Researcher: The target is a tail protein from a viral metagenome, possibly just one domain of it. The site spans its N-terminal strands, the adjoining loops and a patch near its C-terminus.

The target sequence is MGAITWNLTDYEMVGSEWKVLGDCLKTVHLYGTFAGGTVVLQGSNEDTPTNWVTLKNYNETGISFNTAALETIAENPKYIRPALSGGAPTTDVTVVISFRHDYK

The starting design, a 67-residue minibinder, is MPEEVTEETRERFQNELEEVLKQPAELEVEGDTVTLTFRSPSANTPATLTFDSWEDLEQFVEEYARD

Modeller: All structures and effects here come from computation, not experiment. The binder's third strand pairs with the target's Ala3 and Thr5, the preceding loop lies along target residues 13 to 17, and the second helix reaches the target's Lys19, Leu21 and C-terminal end.

Researcher: Compare the A43E, N44V, T45V, D67F variant with the starting design, our running best. Which is predicted to bind more tightly?

Modeller: The starting design. The variant cannot be placed reliably, so its contacts are unknown. Binder loop residues Asn44 and Thr45 originally hydrogen-bond to the target backbone at Val14 and Asn7, which valine side chains cannot do. That may matter, but so may the changes at neighbouring Ala43 and terminal Asp67.

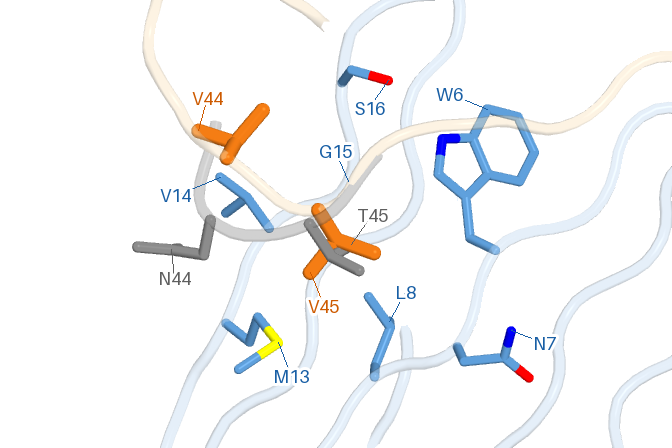
T45V and N44V near the target's Asn7, Met13 and Val14, with old side chains gray, new ones orange and target residues blue. Only one of the repeated predictions is pictured each time, with dashes for its possible hydrogen bonds; the text goes by what most predictions agree on, which may be fewer bonds.

Researcher: Do A43S, L49I and F51L tend to improve or spoil binding?

Modeller: Neither, by prediction, so they are dropped. On the third strand, Ile49 still rests against the target's Ile4 and Phe99, and Leu51 against Phe99, suggesting that similar hydrophobic groups suffice. Binder Ser43 and Thr45 gain hydrogen bonds to the target's Val14 backbone as Asn44 loses its own.

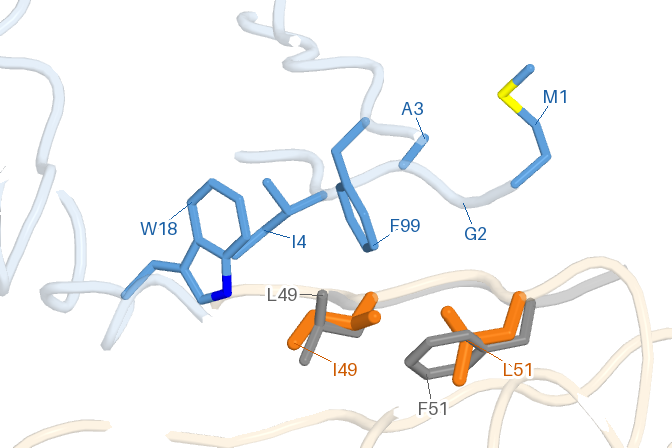
L49I and F51L beside the target's Ile4, Trp18 and Phe99.

Researcher: How do F38N, N44Y, D56Y and E63Q alter the interaction?

Modeller: It is diminished in the model. Helix residue Tyr56 trades a salt bridge to the target's Lys104 for contacts with Met1, Phe99, His101 and Tyr103, while Gln63 slips off Leu21. However, second-strand residue 38 leaves the target's Ile4 and Ser16, and Tyr44 loses the Val14 hydrogen bonds. The losses apparently outweigh the gains.

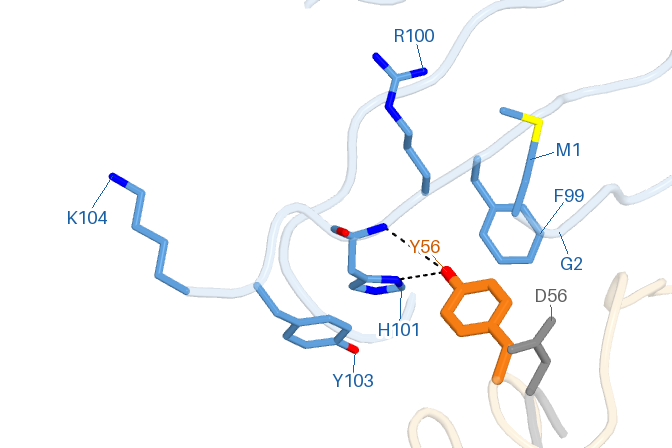
D56Y among the target's Met1, Phe99, His101, Tyr103 and Lys104.

Researcher: Would A43V, P46T and Q59N help or hurt?

Modeller: Hurt, the prediction says. Ala43 fits against the target's Val14, Gly15 and Ser16, whereas valine reaches only Val14, and binder Asn44 loses its backbone pairing. A branched side chain may crowd this loop. Position 46, just before the third strand, and helix position 59 make little contact either way.

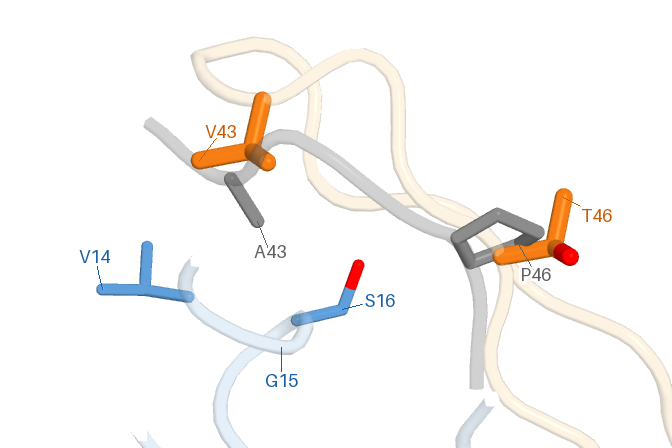
A43V and P46T near the target's Val14, Gly15 and Ser16.

Researcher: Describe how the A47P, F51V, D56N variant binds compared with the running best.

Modeller: Far more weakly, by prediction, with no dependable placement. Ala47 sits against the target's Ile4 and Trp6, and proline, lacking a backbone NH, could distort the pairing strand. The variant also shrinks the side chain facing the target's Phe99 and removes the charge facing Lys104, so the blame cannot be assigned.

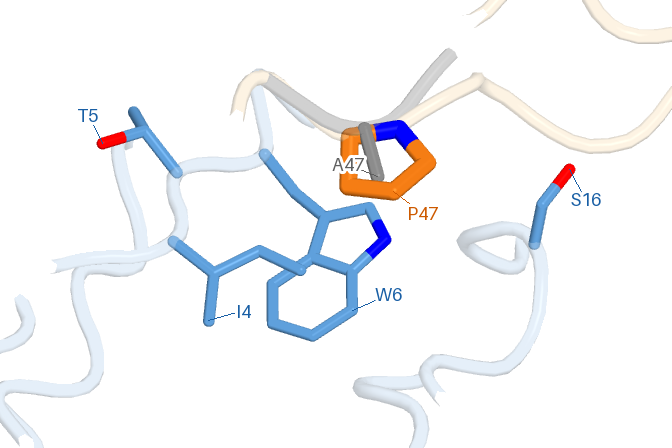
A47P beside the target's Ile4, Thr5 and Trp6.

Researcher: Give me a call on R39L, Q59M and E63S: keep, cut or indifferent?

Modeller: Indifferent; predicted binding is flat, and the running best stands. Loop position 39 and helix position 59 only graze the target before and after. Ser63 retains contact with the target's Leu21 but gives up His101, which seems dispensable.

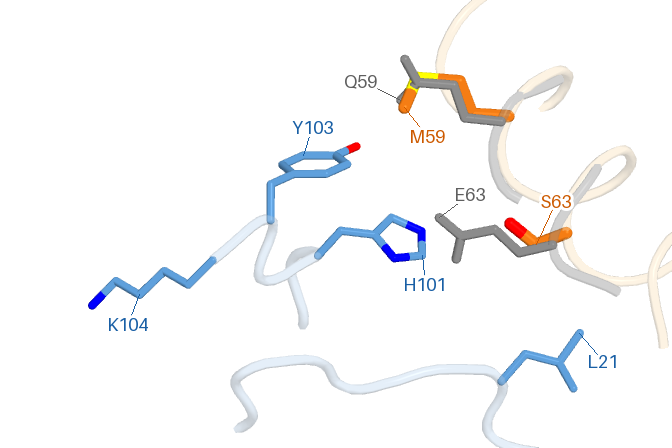
E63S and Q59M near the target's Leu21, His101, Tyr103 and Lys104.

Researcher: Which binds more tightly, the N44D, T45A, D56E variant or the running best?

Modeller: The variant is predicted to, and becomes the running best. Asp44 keeps the hydrogen bonds to the target's Val14 and adds packing there. Ala45 gives up the bond to Asn7 but pairs its backbone with both Val14 and Ser16, so a small residue may let the loop settle closer. Glu56 loses the Lys104 salt bridge, which therefore looks unnecessary.

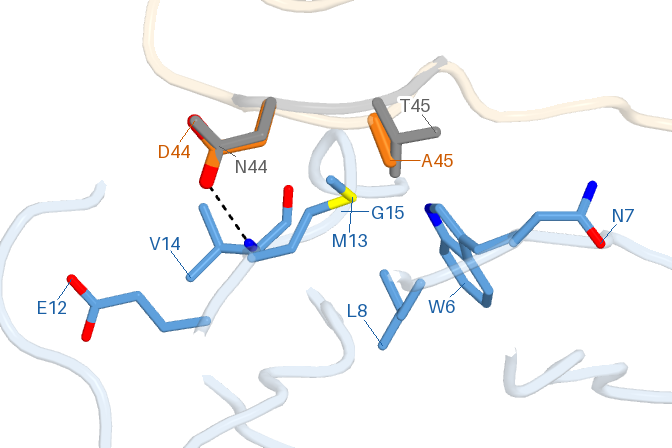
T45A and N44D beside the target's Asn7, Met13 and Val14.

Researcher: Do P46S, L49V and E63I tend to improve or spoil binding?

Modeller: They are expected to spoil it. The shorter Val49 keeps the target's Ile4 but loses Phe99, and Ile63 exchanges a hydrogen bond to His101 for contact with Leu21. Ser46 stays peripheral, though replacing proline may loosen the loop. None is isolated as the cause.

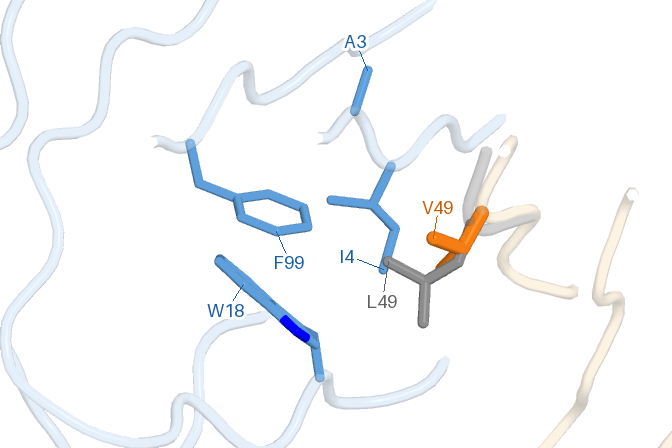
L49V beside the target's Ile4, Trp18 and Phe99.

Researcher: State how R39Y, D44E, E63D and D67A alter the interaction.

Modeller: The computed interaction is diminished. Glu44 keeps its backbone pairing with the target's Val14 but loses the additional hydrogen bond, perhaps because it is too long. Asp63 loses its bond to the target's His101, and Ala67 cannot keep a salt bridge to Lys19. Tyr39 remains marginal.

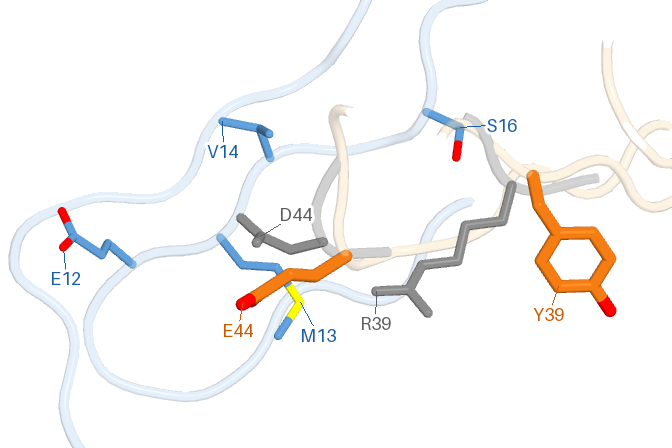
D44E and R39Y near the target's Met13, Val14 and Ser16.

Researcher: Would S40T, Q59G, F60Y and Y64L help or hurt?

Modeller: Help, by prediction, and all are carried forward. In the loop, Thr40 keeps serine's hydrogen bonds to the target's Ser16 and Glu17 and adds packing on Glu17, plausibly through its methyl group. On the helix, Tyr60 now rests on the target's Leu21, as does Leu64, which gives up Lys19. Gly59 makes no lasting contact.

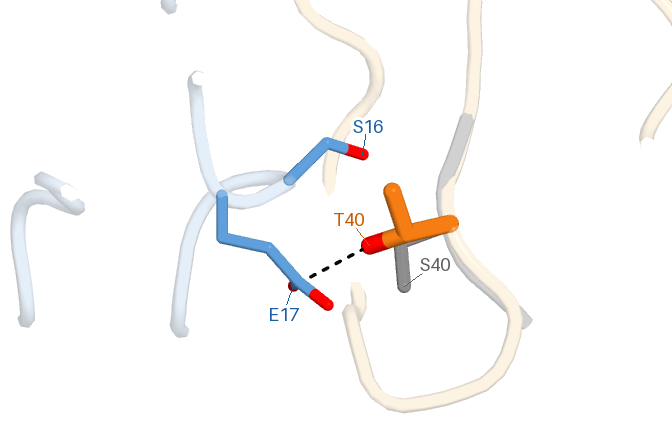
S40T beside the target's Ser16 and Glu17.

Researcher: How does the S42P, A43L, L49R variant bind relative to the running best?

Modeller: Much more weakly in the model. Loop residues Pro42 and Leu43 have no stable contact, and binder Asp44 loses its bonds to the target's Val14. Arg49 retains only Phe99 of the target's Ile4, Trp18 and Phe99 patch. Both a crowded loop and a charge on that hydrophobic surface could be costly.

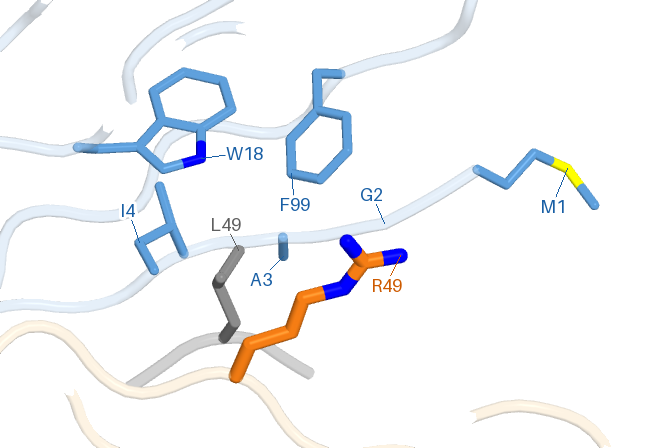
L49R beside the target's Ile4, Trp18 and Phe99.

Researcher: Keep, cut or indifferent on P46A, L49I, T50V and E56K?

Modeller: Indifferent; modelled binding is level, so nothing is adopted. Val50 still pairs with the target's Ala3, a backbone bond that needs no hydroxyl. Ala46 stays peripheral, and Lys56 loses a hydrogen bond to the target's Met1. Ile49 now contacts only Ile4, so losing Phe99 alone probably does not explain the earlier valine variant.

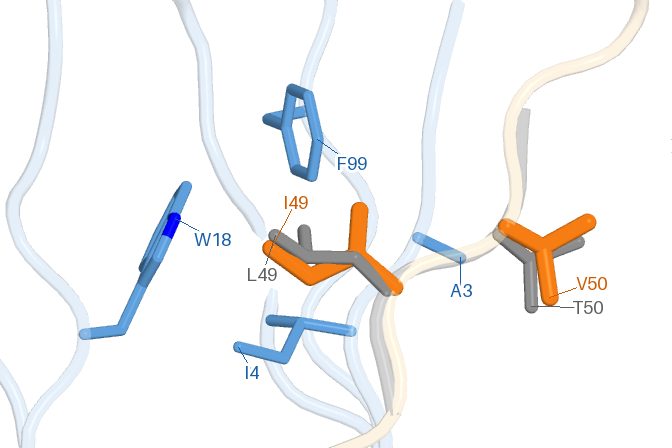
L49I and T50V near the target's Ala3, Ile4 and Phe99.

Researcher: Compare the R39L, D44N, Y60F variant with the running best. Which binds more tightly?

Modeller: The running best, by a wide predicted margin. Asn44 shifts along the target and loses the Val14 hydrogen bonds, while binder Phe38 and Thr40 come off Ser16. Phe60 still meets the target's Leu21, and Leu39 is uninvolved. Asparagine made those bonds in the starting design, so its effect seems to depend on its surroundings.

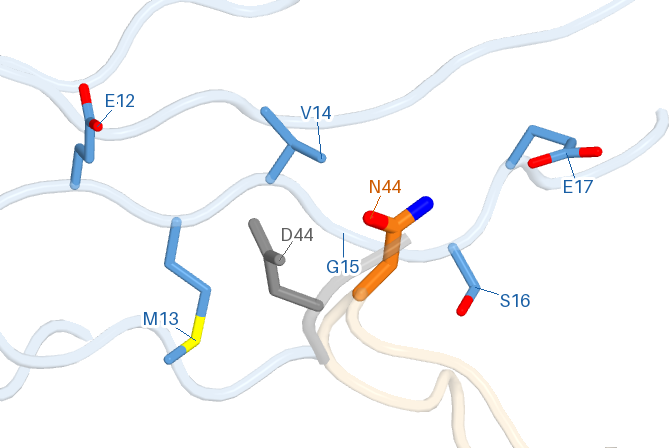
D44N along the target's Met13, Val14, Gly15 and Ser16.

Researcher: Do E28R, F38Y and D52N tend to improve or spoil binding?

Modeller: They are predicted to improve it, giving a new running best. Tyr38 keeps the ring against the target's Ser16 and adds a hydrogen bond to the Glu17 backbone, the likeliest contribution. First-strand Arg28 is away from the interface, and loop residue Asn52 only brushes the target's Met1. Binder Asp67 loses its Lys19 salt bridge.

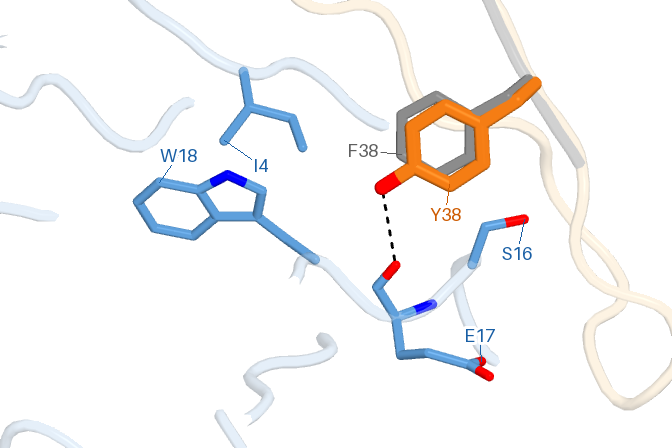
F38Y beside the target's Ser16, Glu17 and Trp18.

Researcher: How do Y38K, E62Q and L64Q alter the interaction?

Modeller: It is greatly diminished in the prediction. Lys38 still bonds to the target's Glu17 backbone but no longer covers Ser16, and binder Thr40 loses its hydrogen bonds. Binder Asp44 ends up near the like-charged Glu17. The ring may therefore brace the loop. On the helix, Gln64 keeps the target's Leu21 and Gln62 makes no contact.

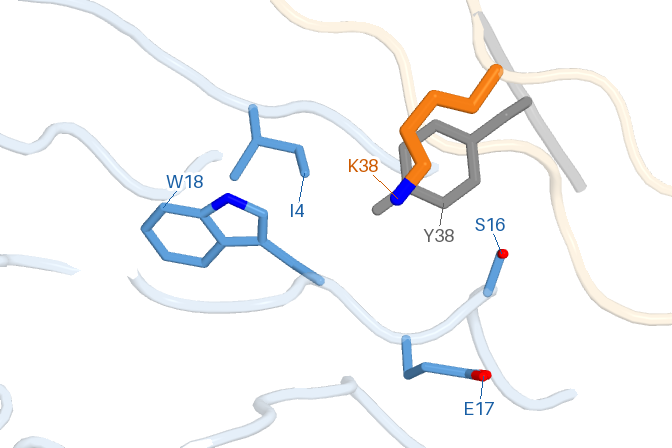
Y38K beside the target's Ser16, Glu17 and Trp18.

Researcher: Would D44S, G59S and D67Q help or hurt?

Modeller: Neither, really, as modelled, so they are set aside. Ser44 loses the additional hydrogen bond to the target's Val14 but keeps the backbone pairing and Met13 contact. Gln67 settles against the target's Lys19 and Leu21, possibly compensating. Ser59 stays clear of the target.

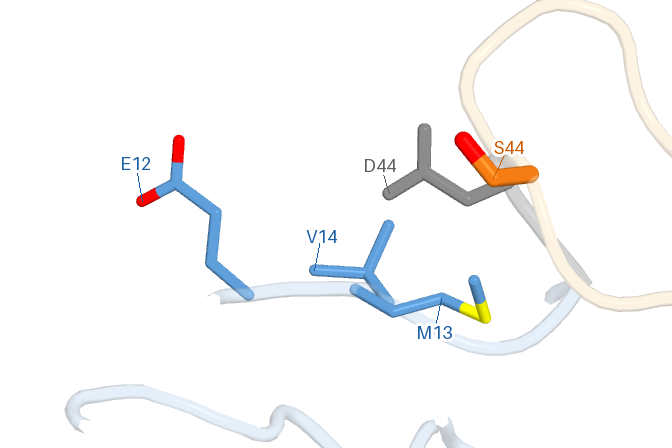
D44S beside the target's Glu12, Met13 and Val14.

Researcher: Describe how the L17A, Q23A, D67Q variant binds compared with the running best.

Modeller: More tightly, by prediction, and it takes over. Gln67 again lies against the target's Lys19 and Leu21, where aspartate only skimmed Lys19, and this time Asp44 is retained. Binder Tyr60 gains a hydrogen bond to the Lys19 backbone, and Leu64 packs there too. The binder's first-helix Ala17 and loop Ala23 do not contact the target, but could act indirectly.

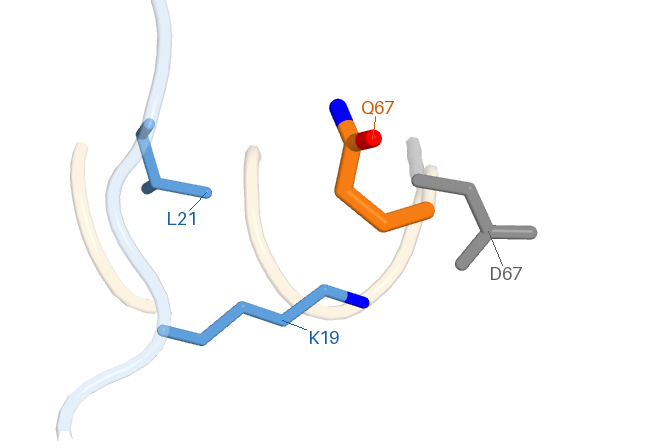
D67Q beside the target's Lys19 and Leu21.

Researcher: What is your call on W54F, E55R and E63A?

Modeller: Indifferent; expected binding is flat, and the running best stays. Helix positions 54 and 55 are off the interface. Ala63 swaps the target's Leu21 for Tyr103, and binder Asn52 loses a hydrogen bond to Met1, at no evident net cost.

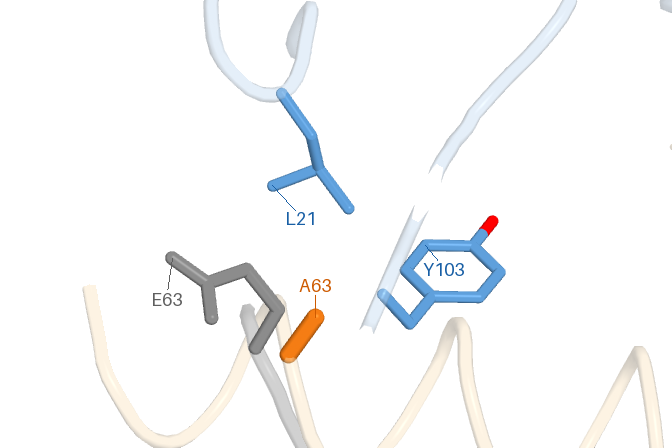
E63A near the target's Leu21 and Tyr103.

Researcher: Which binds more tightly, the P2N, E11A, E62R variant or the running best?

Modeller: Neither; they look equivalent in the prediction. These binder positions, at the N-terminus and on the two helices, have no lasting target contact before or after. The Asn52 bond to the target's Met1 again disappears, suggesting it matters little.

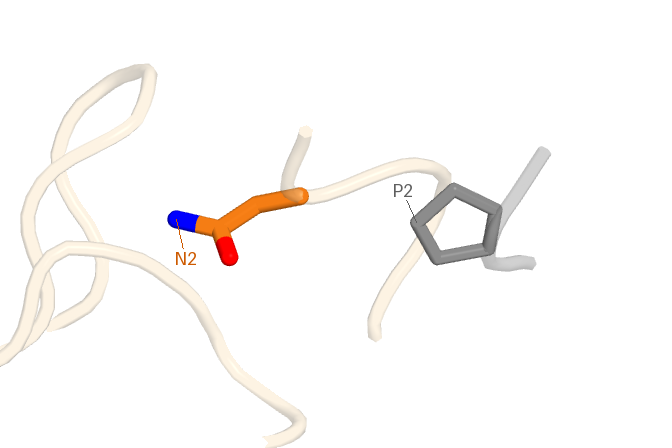
P2N, with the old binder laid onto the new pose and no target residue close enough to draw.

Researcher: Which design is best overall?

Modeller: The L17A, Q23A, D67Q variant, with the mutations it inherits. Its modelled interface is confident, and it is predicted to bind far better than the start.

Its sequence is MPEEVTEETRERFQNEAEEVLKAPAELRVEGDTVTLTYRTPSADAPATLTFNSWEELEGYVEELARQ

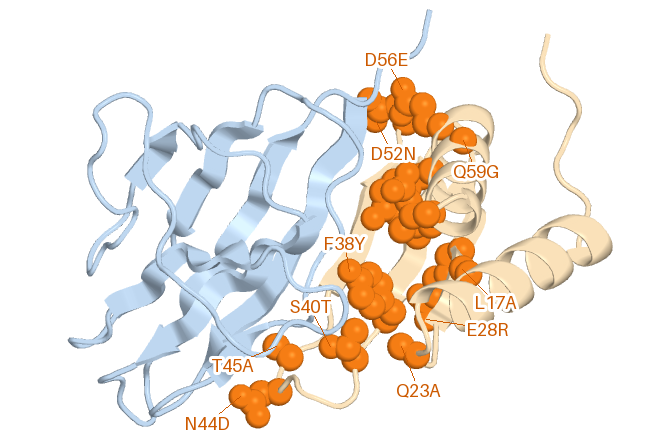
The final complex, target pale blue and binder pale orange, with side chains that differ from the start as orange spheres.

Researcher: What does this target want from a binder?

Modeller: The predictions favor backbone pairing in two places: binder residues 48 and 50 with the target's Thr5 and Ala3, and residues 44 and 45 with Val14 and Ser16. That loop does best with small residues at 43 and 45 and aspartate at 44, with serine tolerated. Beside it, Tyr38 and Thr40 combine packing and hydrogen bonds at the target's Ser16 and Glu17.

The target's Ile4, Trp6 and Phe99 suit hydrophobic partners: alanine at 47, leucine or isoleucine at 49, and phenylalanine or leucine at 51. Its Lys19 and Leu21 are well covered by binder Tyr60, Leu64 and Gln67, with no salt bridge needed.

Because the mutations come in groups, the warnings are inferences. The predictions disfavor bulky residues at 43 or 44, proline in the pairing strand, a charge at 49 and loss of the ring at 38.